Side-chain replacements in a minibinder against a Geodermatophilus PIN domain nuclease

The target was the PIN domain nuclease of a Geodermatophilus toxin-antitoxin system.

Target sequence: MIVLDASALLALINTEPGWDVVAREAASNDATISSVNYAEVLQKAARLGVPAEDVDGELDALGITVSHFGRLDARLAASFYRHRSGLSLADRVCLALARSLSSPAFTTDRIWRDWADDLAVEVRVIR

Starting binder: MSKLEEVEKEFEELVNDPSFSDEEREFGYSFLREEEEKSAGSVSEEDMKAAKKMLKLMKALRDIRRRRQ

Predicted complex (target, then binder):
């Protein structure tokens, strides 16, 4: 299992630098994104005139699932708060999902590496 | 025709299909070569499954790219 944040999924969809790292892993592993990070993807798609149903069709074609964000996920994400870490709530949601699935989190944000050991999450920065 | 030969034929069709970019084709072949090297020259069912999934993923990425042009 691999867990994507919005930046990693967008890199794959748009064939931006690092897309090949994500594609290689998604061929050999199940891939998922939290519904919170999926909302970020939909927001960016809407700004480009791409409707949510098109994004859903793309996720289905790529075999990428959307994982529910529930109360236990919220508790874990809250426990990942660190003063001045540079990790947004959405970042901590992705990291919490990765932790709960014992699976690596994929992102373009190098700051996540600074926290990987403290949060006990394997972080893969794709570019 | 063995299962491996079927996958290789599908990858060759990918190379000859002008709908794919050169980058997409090069990526597909590099992935297949790496999977073969991990199996030390023999191909497992897991290797075949990953190769088939890669073909499906590459076709999806091509279709997304072409539709969003």
């Amino acid at each position: 299992m691999i867990v994507l944040d919005a930046s990693a999924l967008l890199a794959l969809i748009n064939t931006e630098p690092g897309w090949d790292v994500v594609a290689r892993e998604a061929a050999s592993n199940d891939a998922t994104i939290s519904s919170v990070n999926y909302a970020e993807v939909l927001q960016k798609a809407a700004r480009l005139g791409v409707p949510a149903e098109d994004v859903d069709g793309e996720l289905d074609a790529l075999g990428i699932t959307v994982s529910h964000f529930g109360r236990l996920d919220a508790r874990l994400a809250a426990s990942f708060y660190r003063h001045r870490s540079g990790l947004s709530l959405a970042d901590r949601v992705c990291l919490a999902l990765a932790r709960s699935l014992s699976s690596p989190a994929f992102t373009t944000d190098r700051i996540w590496r600074d926290w990987a050991d403290d949060l006990a999450v394997e972080v893969r920065v794709i570019r | 025709m063995s299962k491996l030969e079927e996958v290789e034929k599908e990858f060759e069709e990918l190379v000859n299909d002008p709908s794919f970019s050169d980058e997409e084709r090069e990526f597909g072949y590099s992935f297949l070569r790496e999977e073969e090297e991990k199996s030390a020259g023999s191909v497992s069912e897991e290797d075949m499954k990953a190769a088939k999934k890669m073909l499906k993923l590459m076709k999806a990425l091509r279709d997304i790219r072409r539709r969003r042009q």

Every structure and every verdict on binding below was computed, and none was measured.

1. The first mutant was Met54→Phe/Leu57→Val, in the binder's third helix. Met54 had rested against the target's Ala23, Arg24 and Ala27, and Leu57 against its Ala26 and Leu62. Predicted affinity was lower than for the starting binder. Phe54 reached only Ala27, and Val57 merely grazed Ala23 and Leu62, suggesting that valine was too short for this nonpolar patch.

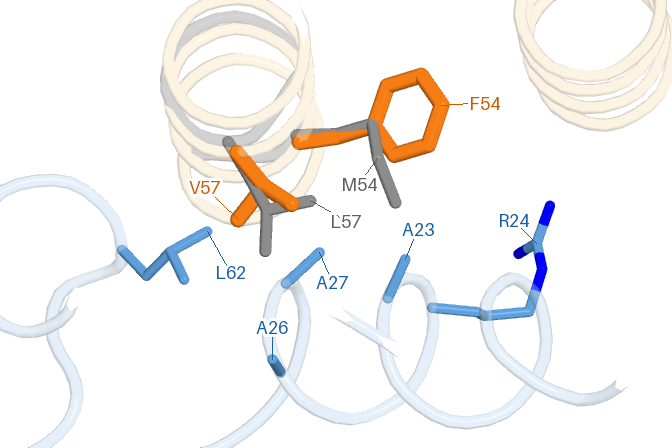
Met54→Phe/Leu57→Val beside target Ala23, Arg24, Ala26, Ala27 and Leu62, with old side chains gray, new ones orange and target residues blue. Only one of the repeated predictions is pictured each time, with dashes for its possible hydrogen bonds; only those that persist from model to model count as bonds in the text.

2. In Phe27→Leu/Ala50→Glu/Met54→Gly, the original phenylalanine, in the second helix, had covered target Trp19, Asp20, Ala23 and Arg24; Ala50 had brushed target Ala27 and Ser28, next to the Met54 patch. The modelled interaction became much weaker. Leu27 kept only Trp19, while Glu50 and Gly54 hardly reached Ala27. Despite new contacts elsewhere, shrinking two large side chains probably left the target helix poorly covered.

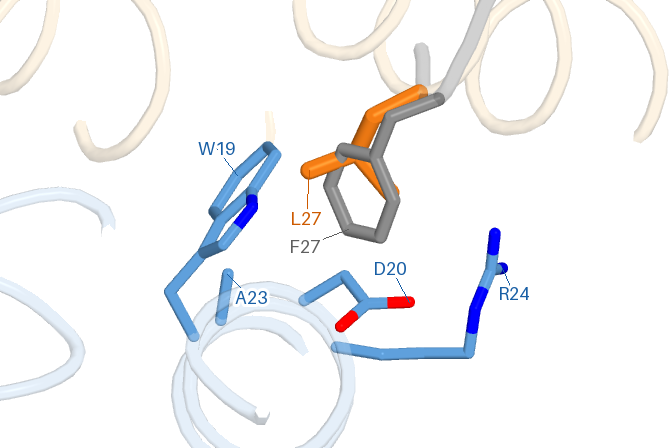
Phe27→Leu with target Trp19, Asp20, Ala23 and Arg24.

3. Phe27→Gln/Met54→Phe altered both binder residues that had lain against target Ala23 and Arg24. This mutant was superior by the score and became the running best. Gln27 made no lasting contact, but Phe54, this time beside leucine rather than valine, spanned Ala23, Arg24 and Ala27. Binder Ala50, Met58 and Arg65 gained contacts with target Ser28, Trp19 and Thr15, respectively, although Ser30 and Arg67 of the binder lost polar bonds. Removing one ring may have let the other settle.

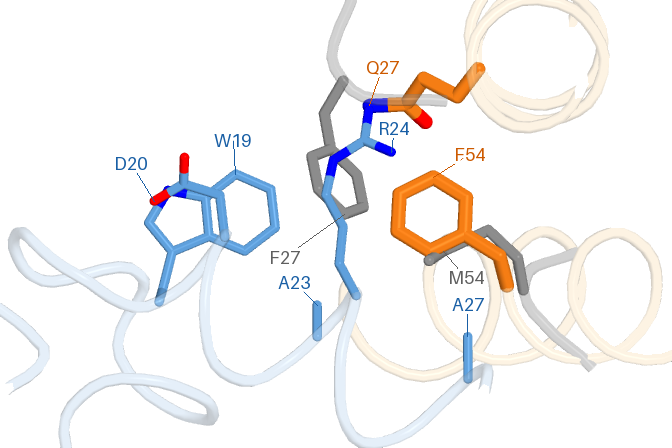
Phe27→Gln/Met54→Phe with target Trp19, Asp20, Ala23, Arg24 and Ala27.

4. Phe31→Glu/Glu34→His/Ala60→Ile followed. In the running best, Phe31 lay against target Arg24 and Ala27, Glu34 formed a salt bridge with Arg24, and Ala60 touched target Ala61. Predicted affinity fell sharply. Glu31 took over the salt bridge, His34 leaned on Arg24, and Ile60 added target Leu62. However, neither position 31 nor Phe54 still covered Ala27, a loss of nonpolar packing that may have outweighed those gains.

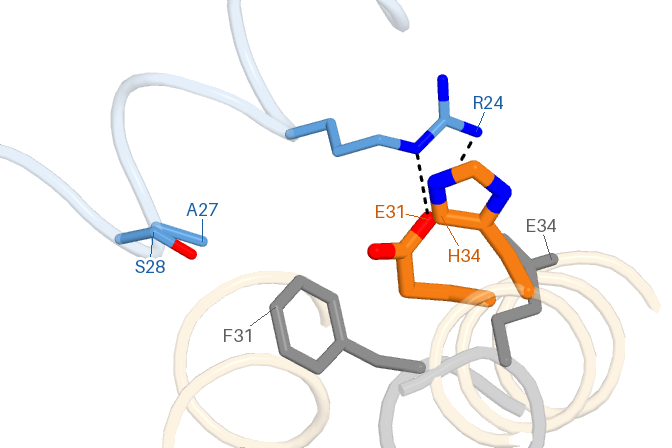
Phe31→Glu/Glu34→His near target Arg24, Ala27 and Ser28.

5. Glu34→Asp/Arg65→Glu changed the binder's salt-bridge partner for target Arg24 and an arginine hydrogen-bonded to target Thr15. The modelled interaction was essentially unchanged, and neither replacement was kept. The shorter Asp34 preserved the bridge, while Glu65 made no consistent contact, so the Thr15 bond appeared dispensable.

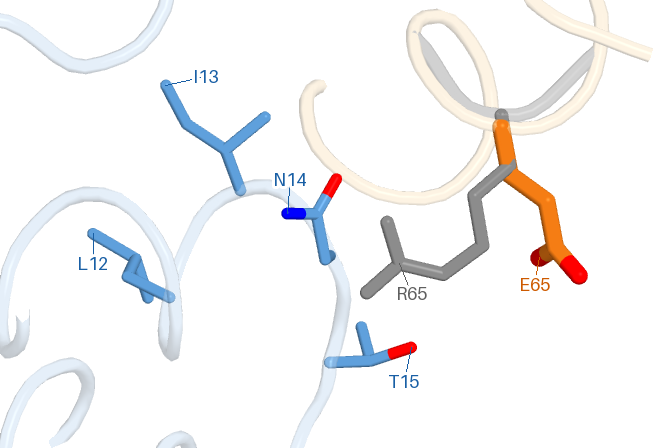
Arg65→Glu beside target Leu12, Ile13, Asn14 and Thr15.

6. Ala50→Val/Leu57→Phe/Arg65→Leu involved binder residues that had touched, in turn, target Ser28; Ala26, Ala27 and Leu62; and Thr15. The mutant was far inferior by the score. It could not be placed reliably on the target, so its contacts offered no explanation, though a ring at position 57 may have been too bulky.

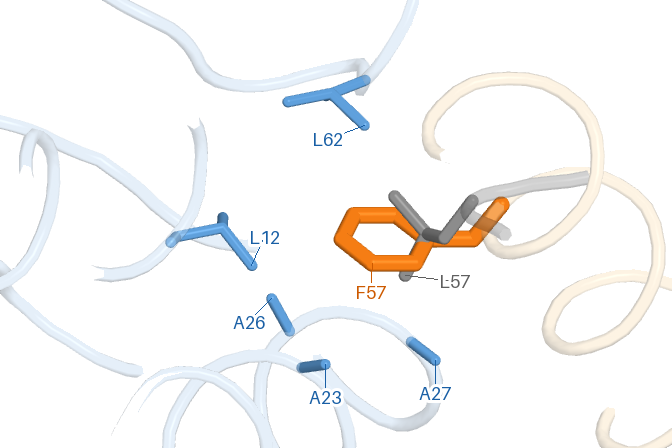
Leu57→Phe with target Leu12, Ala23, Ala26, Ala27 and Leu62.

7. Before Met58→Ile/Ile64→His/Arg65→Asn, Met58 had met target Trp19, Ile64 had rested on target Glu58 and Leu62, and Arg65 had bonded to Thr15. The modelled interaction weakened greatly. Ile58 and Asn65 kept their partners, but His64 left Leu62 for target Ile13 and hydrogen-bonded to Glu58, whose salt bridge passed from binder Arg68 to Arg67. A polar ring at position 64 plausibly disturbed both the packing and the charge pairing.

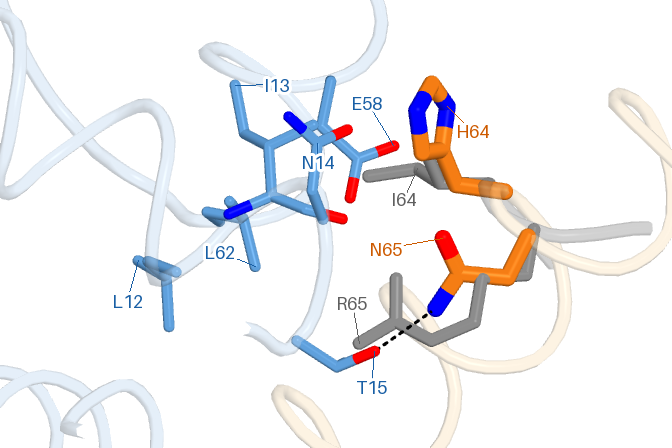
Ile64→His/Arg65→Asn with target Leu12 to Thr15, Glu58 and Leu62.

8. Ala40→Gly/Leu57→Ile combined a loop position away from the interface with the leucine contacting target Ala26, Ala27 and Leu62. Predicted affinity stayed about level, and the running best stood. Ile57 held both alanines while binder Ala60 picked up Leu62, apparently an even exchange.

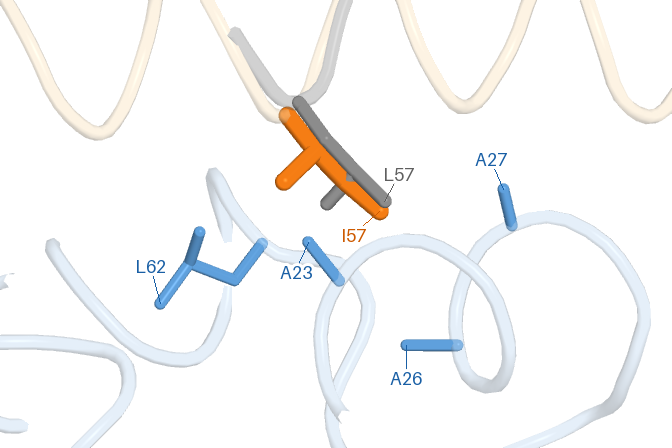
Leu57→Ile with target Ala23, Ala26, Ala27 and Leu62.

9. Phe31→Glu/Arg68→Tyr replaced the ring over target Arg24 and Ala27, along with the arginine that lay against target Val50 and paired with Glu58. Predicted affinity was much lower. No dependable binding geometry emerged; lost nonpolar cover, the lost positive charge, or both could have been responsible.

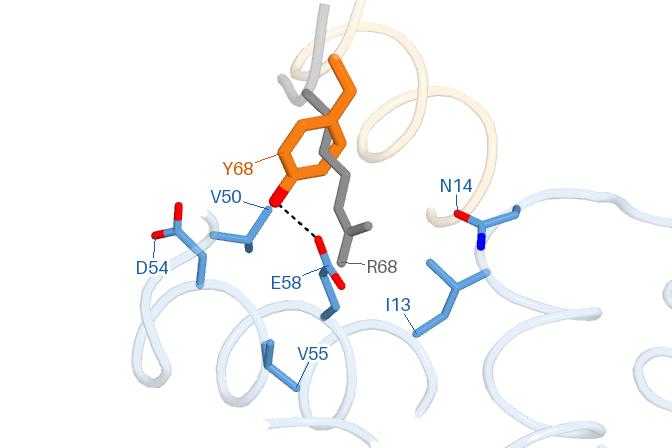
Arg68→Tyr near target Ile13, Asn14, Val50, Asp54, Val55 and Glu58.

10. Leu61→Ile/Ile64→Ala/Arg68→Glu ran along one face of the third helix. Leu61 had nestled among target Leu12, Trp19 and Leu62, Ile64 against Glu58 and Leu62, and Arg68 against Val50 and Glu58. By the score, the mutant was markedly inferior. Its placement was uncertain, but alanine would offer less packing and glutamate would be expected to repel target Glu58.

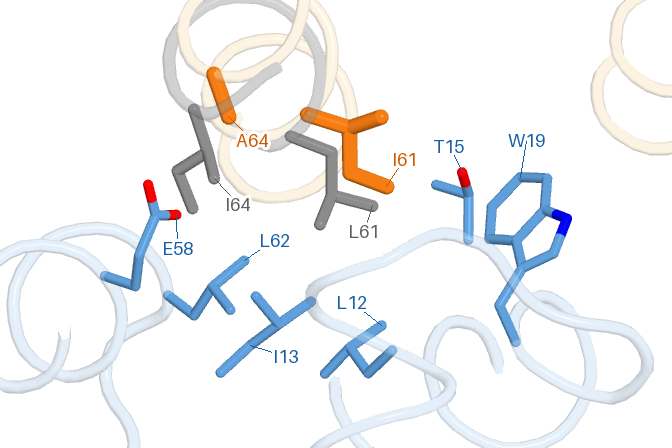
Leu61→Ile/Ile64→Ala with target Leu12, Ile13, Thr15, Trp19, Glu58 and Leu62.

11. Ala50→Val/Arg68→Gln changed the binder's contact with target Ser28 and its salt bridge to target Glu58. The modelled interaction was far weaker. The new valine touched Ala27 as well as Ser28, whereas Gln68 only skimmed target Ile13, Asn14 and Glu58. Neutral glutamine cannot form a salt bridge, which made it the likelier cause.

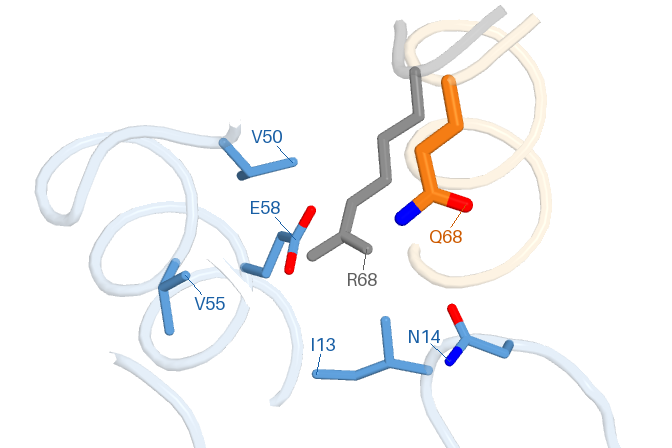
Arg68→Gln near target Ile13, Asn14, Val50, Val55 and Glu58.

12. In Glu34→Arg/Leu61→Phe, the glutamate had paired with target Arg24 and the leucine had sat among target Leu12, Trp19 and Leu62. Predicted affinity dropped steeply. The complex was too uncertain to read, but Arg34 would face a like charge, and Phe61 might crowd the hydrophobic site.

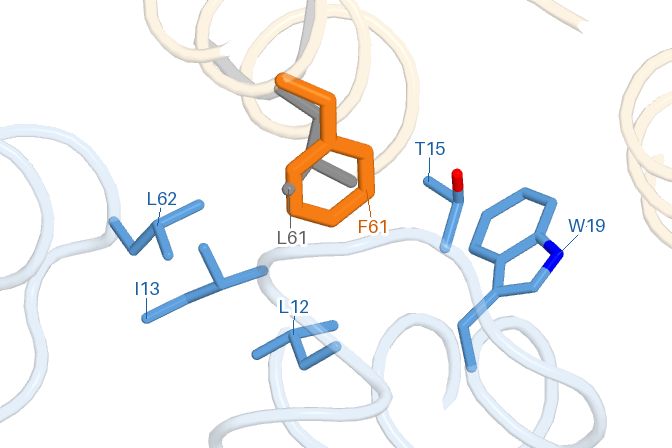
Leu61→Phe with target Leu12, Ile13, Thr15, Trp19 and Leu62.

13. Ala50→Phe/Leu57→Ile replaced the alanine beside target Ser28 and the leucine on target Ala26, Ala27 and Leu62. This mutant was inferior by the score. Phe50 spread across Arg24, Ala27 and Ser28, while binder Phe31 lost its contacts and Glu34 its salt bridge. Since Ile57 behaved as in mutant 8, the new ring had probably displaced the second helix from Arg24.

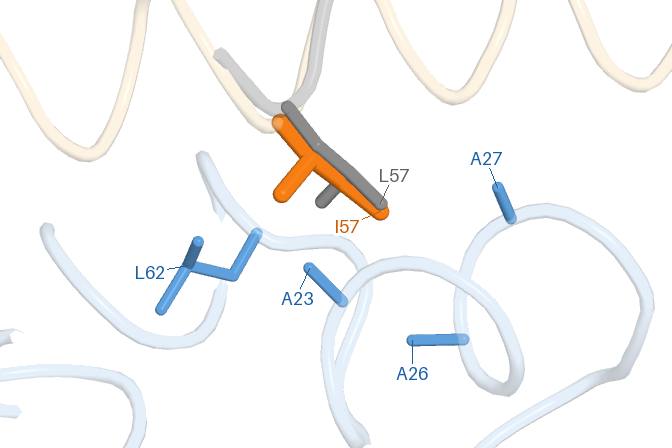
Leu57→Ile beside target Ala23, Ala26, Ala27 and Leu62.

14. Ser39→Asn/Leu57→Ile/Met58→Ile joined a second-helix position outside the interface with the same leucine and the methionine on target Trp19. The modelled interaction grew stronger, making this the running best. Asn39 stayed clear of the target, Ile57 again ceded Leu62 to binder Ala60, and Ile58 retained Trp19. The contacts resembled those of mutant 8 and did not explain the gain.

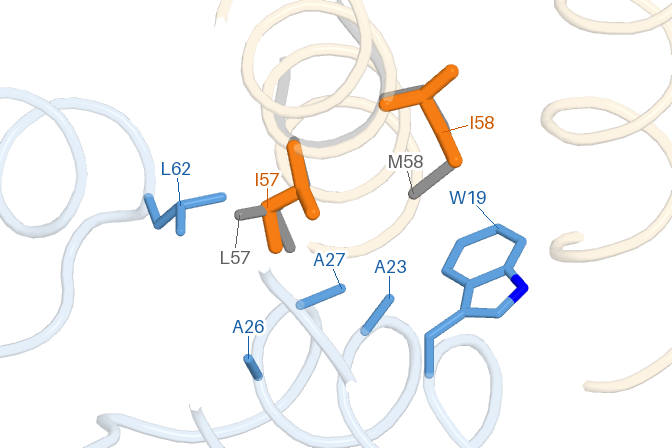
Leu57→Ile/Met58→Ile with target Trp19, Ala23, Ala26, Ala27 and Leu62.

15. Ser30→Ala/Ile57→Val/Arg68→Gly acted on a serine glancing off target Arg24, the isoleucine on target Ala26 and Ala27, and the arginine at target Val50 and Glu58. Predicted affinity was far lower. Ala30 and Gly68 made no persistent contact, Val57 touched only Ala23, and binder Ala60 lost Leu62. Thinner packing and the missing salt bridge probably both contributed.

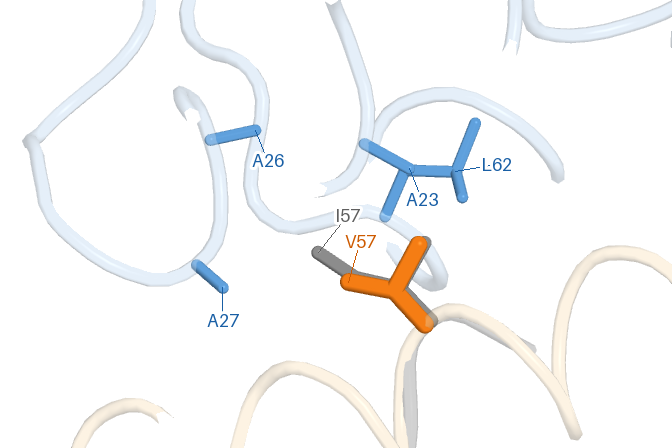
Ile57→Val with target Ala23, Ala26, Ala27 and Leu62.

16. For Phe31→Glu/Lys53→Arg, the starting points were the ring on target Arg24 and Ala27 and a lysine that touched Ala27 and hydrogen-bonded to the backbone of target Ala26. The mutant proved greatly inferior by the score. Arg53 reproduced the lysine's contacts and Glu31 paired with Arg24, but the binder shifted and its Ala50 left Ser28. As in mutant 4, a charge seemed a poor substitute for the ring.

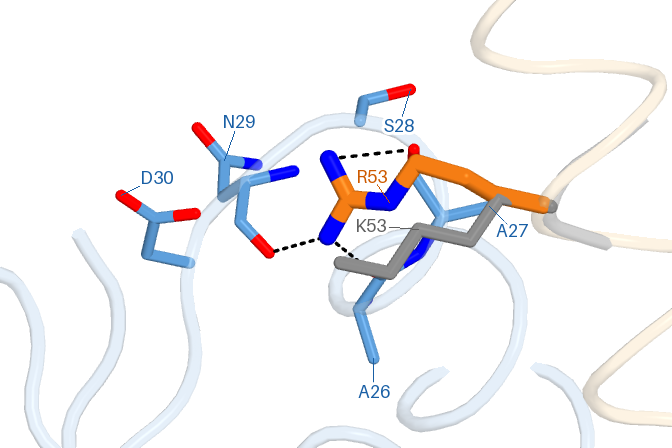
Lys53→Arg beside target Ala26, Ala27, Ser28, Asn29 and Asp30.

17. Ser21→Thr/Glu35→Lys/Lys52→Ile altered residues in a loop, the second helix and the third helix, none in sustained contact with the target. Predicted affinity was higher, and all three replacements were kept. Only Lys35 reached the target, hydrogen-bonding to Ser28. That bond may have helped, although indirect effects of the other two could not be excluded.

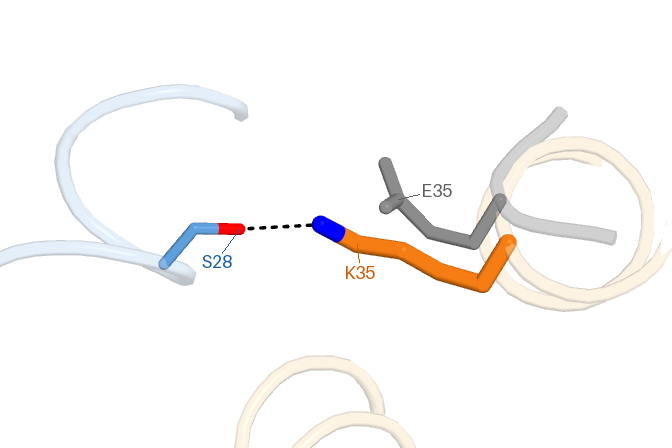
Glu35→Lys with target Ser28.

Mutant 17 was the best design overall, far superior to the start by the score and with a confidently modelled interface. It carried Ser21→Thr/Phe27→Gln/Glu35→Lys/Ser39→Asn/Lys52→Ile/Met54→Phe/Leu57→Ile/Met58→Ile.

Final binder: MSKLEEVEKEFEELVNDPSFTDEEREQGYSFLREKEEKNAGSVSEEDMKAAIKFLKIIKALRDIRRRRQ

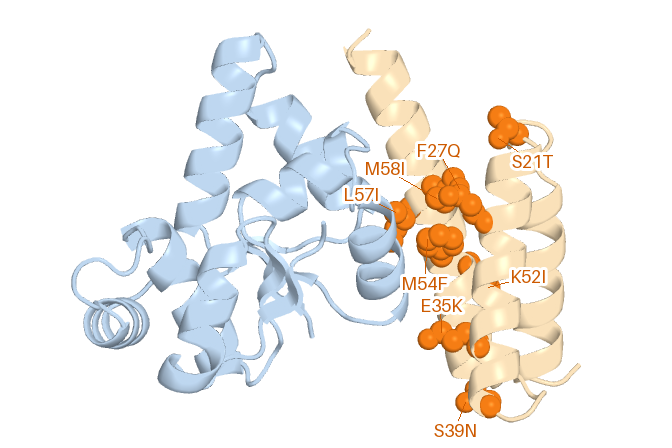
The final complex, with the target pale blue, the binder pale orange and side chains that differ from the start as orange spheres.

The predictions favored a nonpolar binder face bordered by complementary charges. Phe31 and Phe54 covered the target helix around Arg24 and Ala27, with isoleucine or leucine at position 57 against target Ala26 and Ala27. Leu61 met target Leu12, Trp19 and Leu62, and Ile64 met target Glu58 and Leu62. At the edges, the models preferred an acid at position 34 for target Arg24 and arginine at 68 for target Glu58, while Lys53 and Lys35 donated hydrogen bonds to the target's Ala26 backbone and Ser28. Position 65 tolerated even a charge reversal.

Because replacements always came in groups, the cautions rest on recurring patterns. The predictions disfavored glutamate at position 31, valine or phenylalanine at 57, anything tried that was larger than alanine at 50, and every replacement tried for Leu61, Ile64 or Arg68.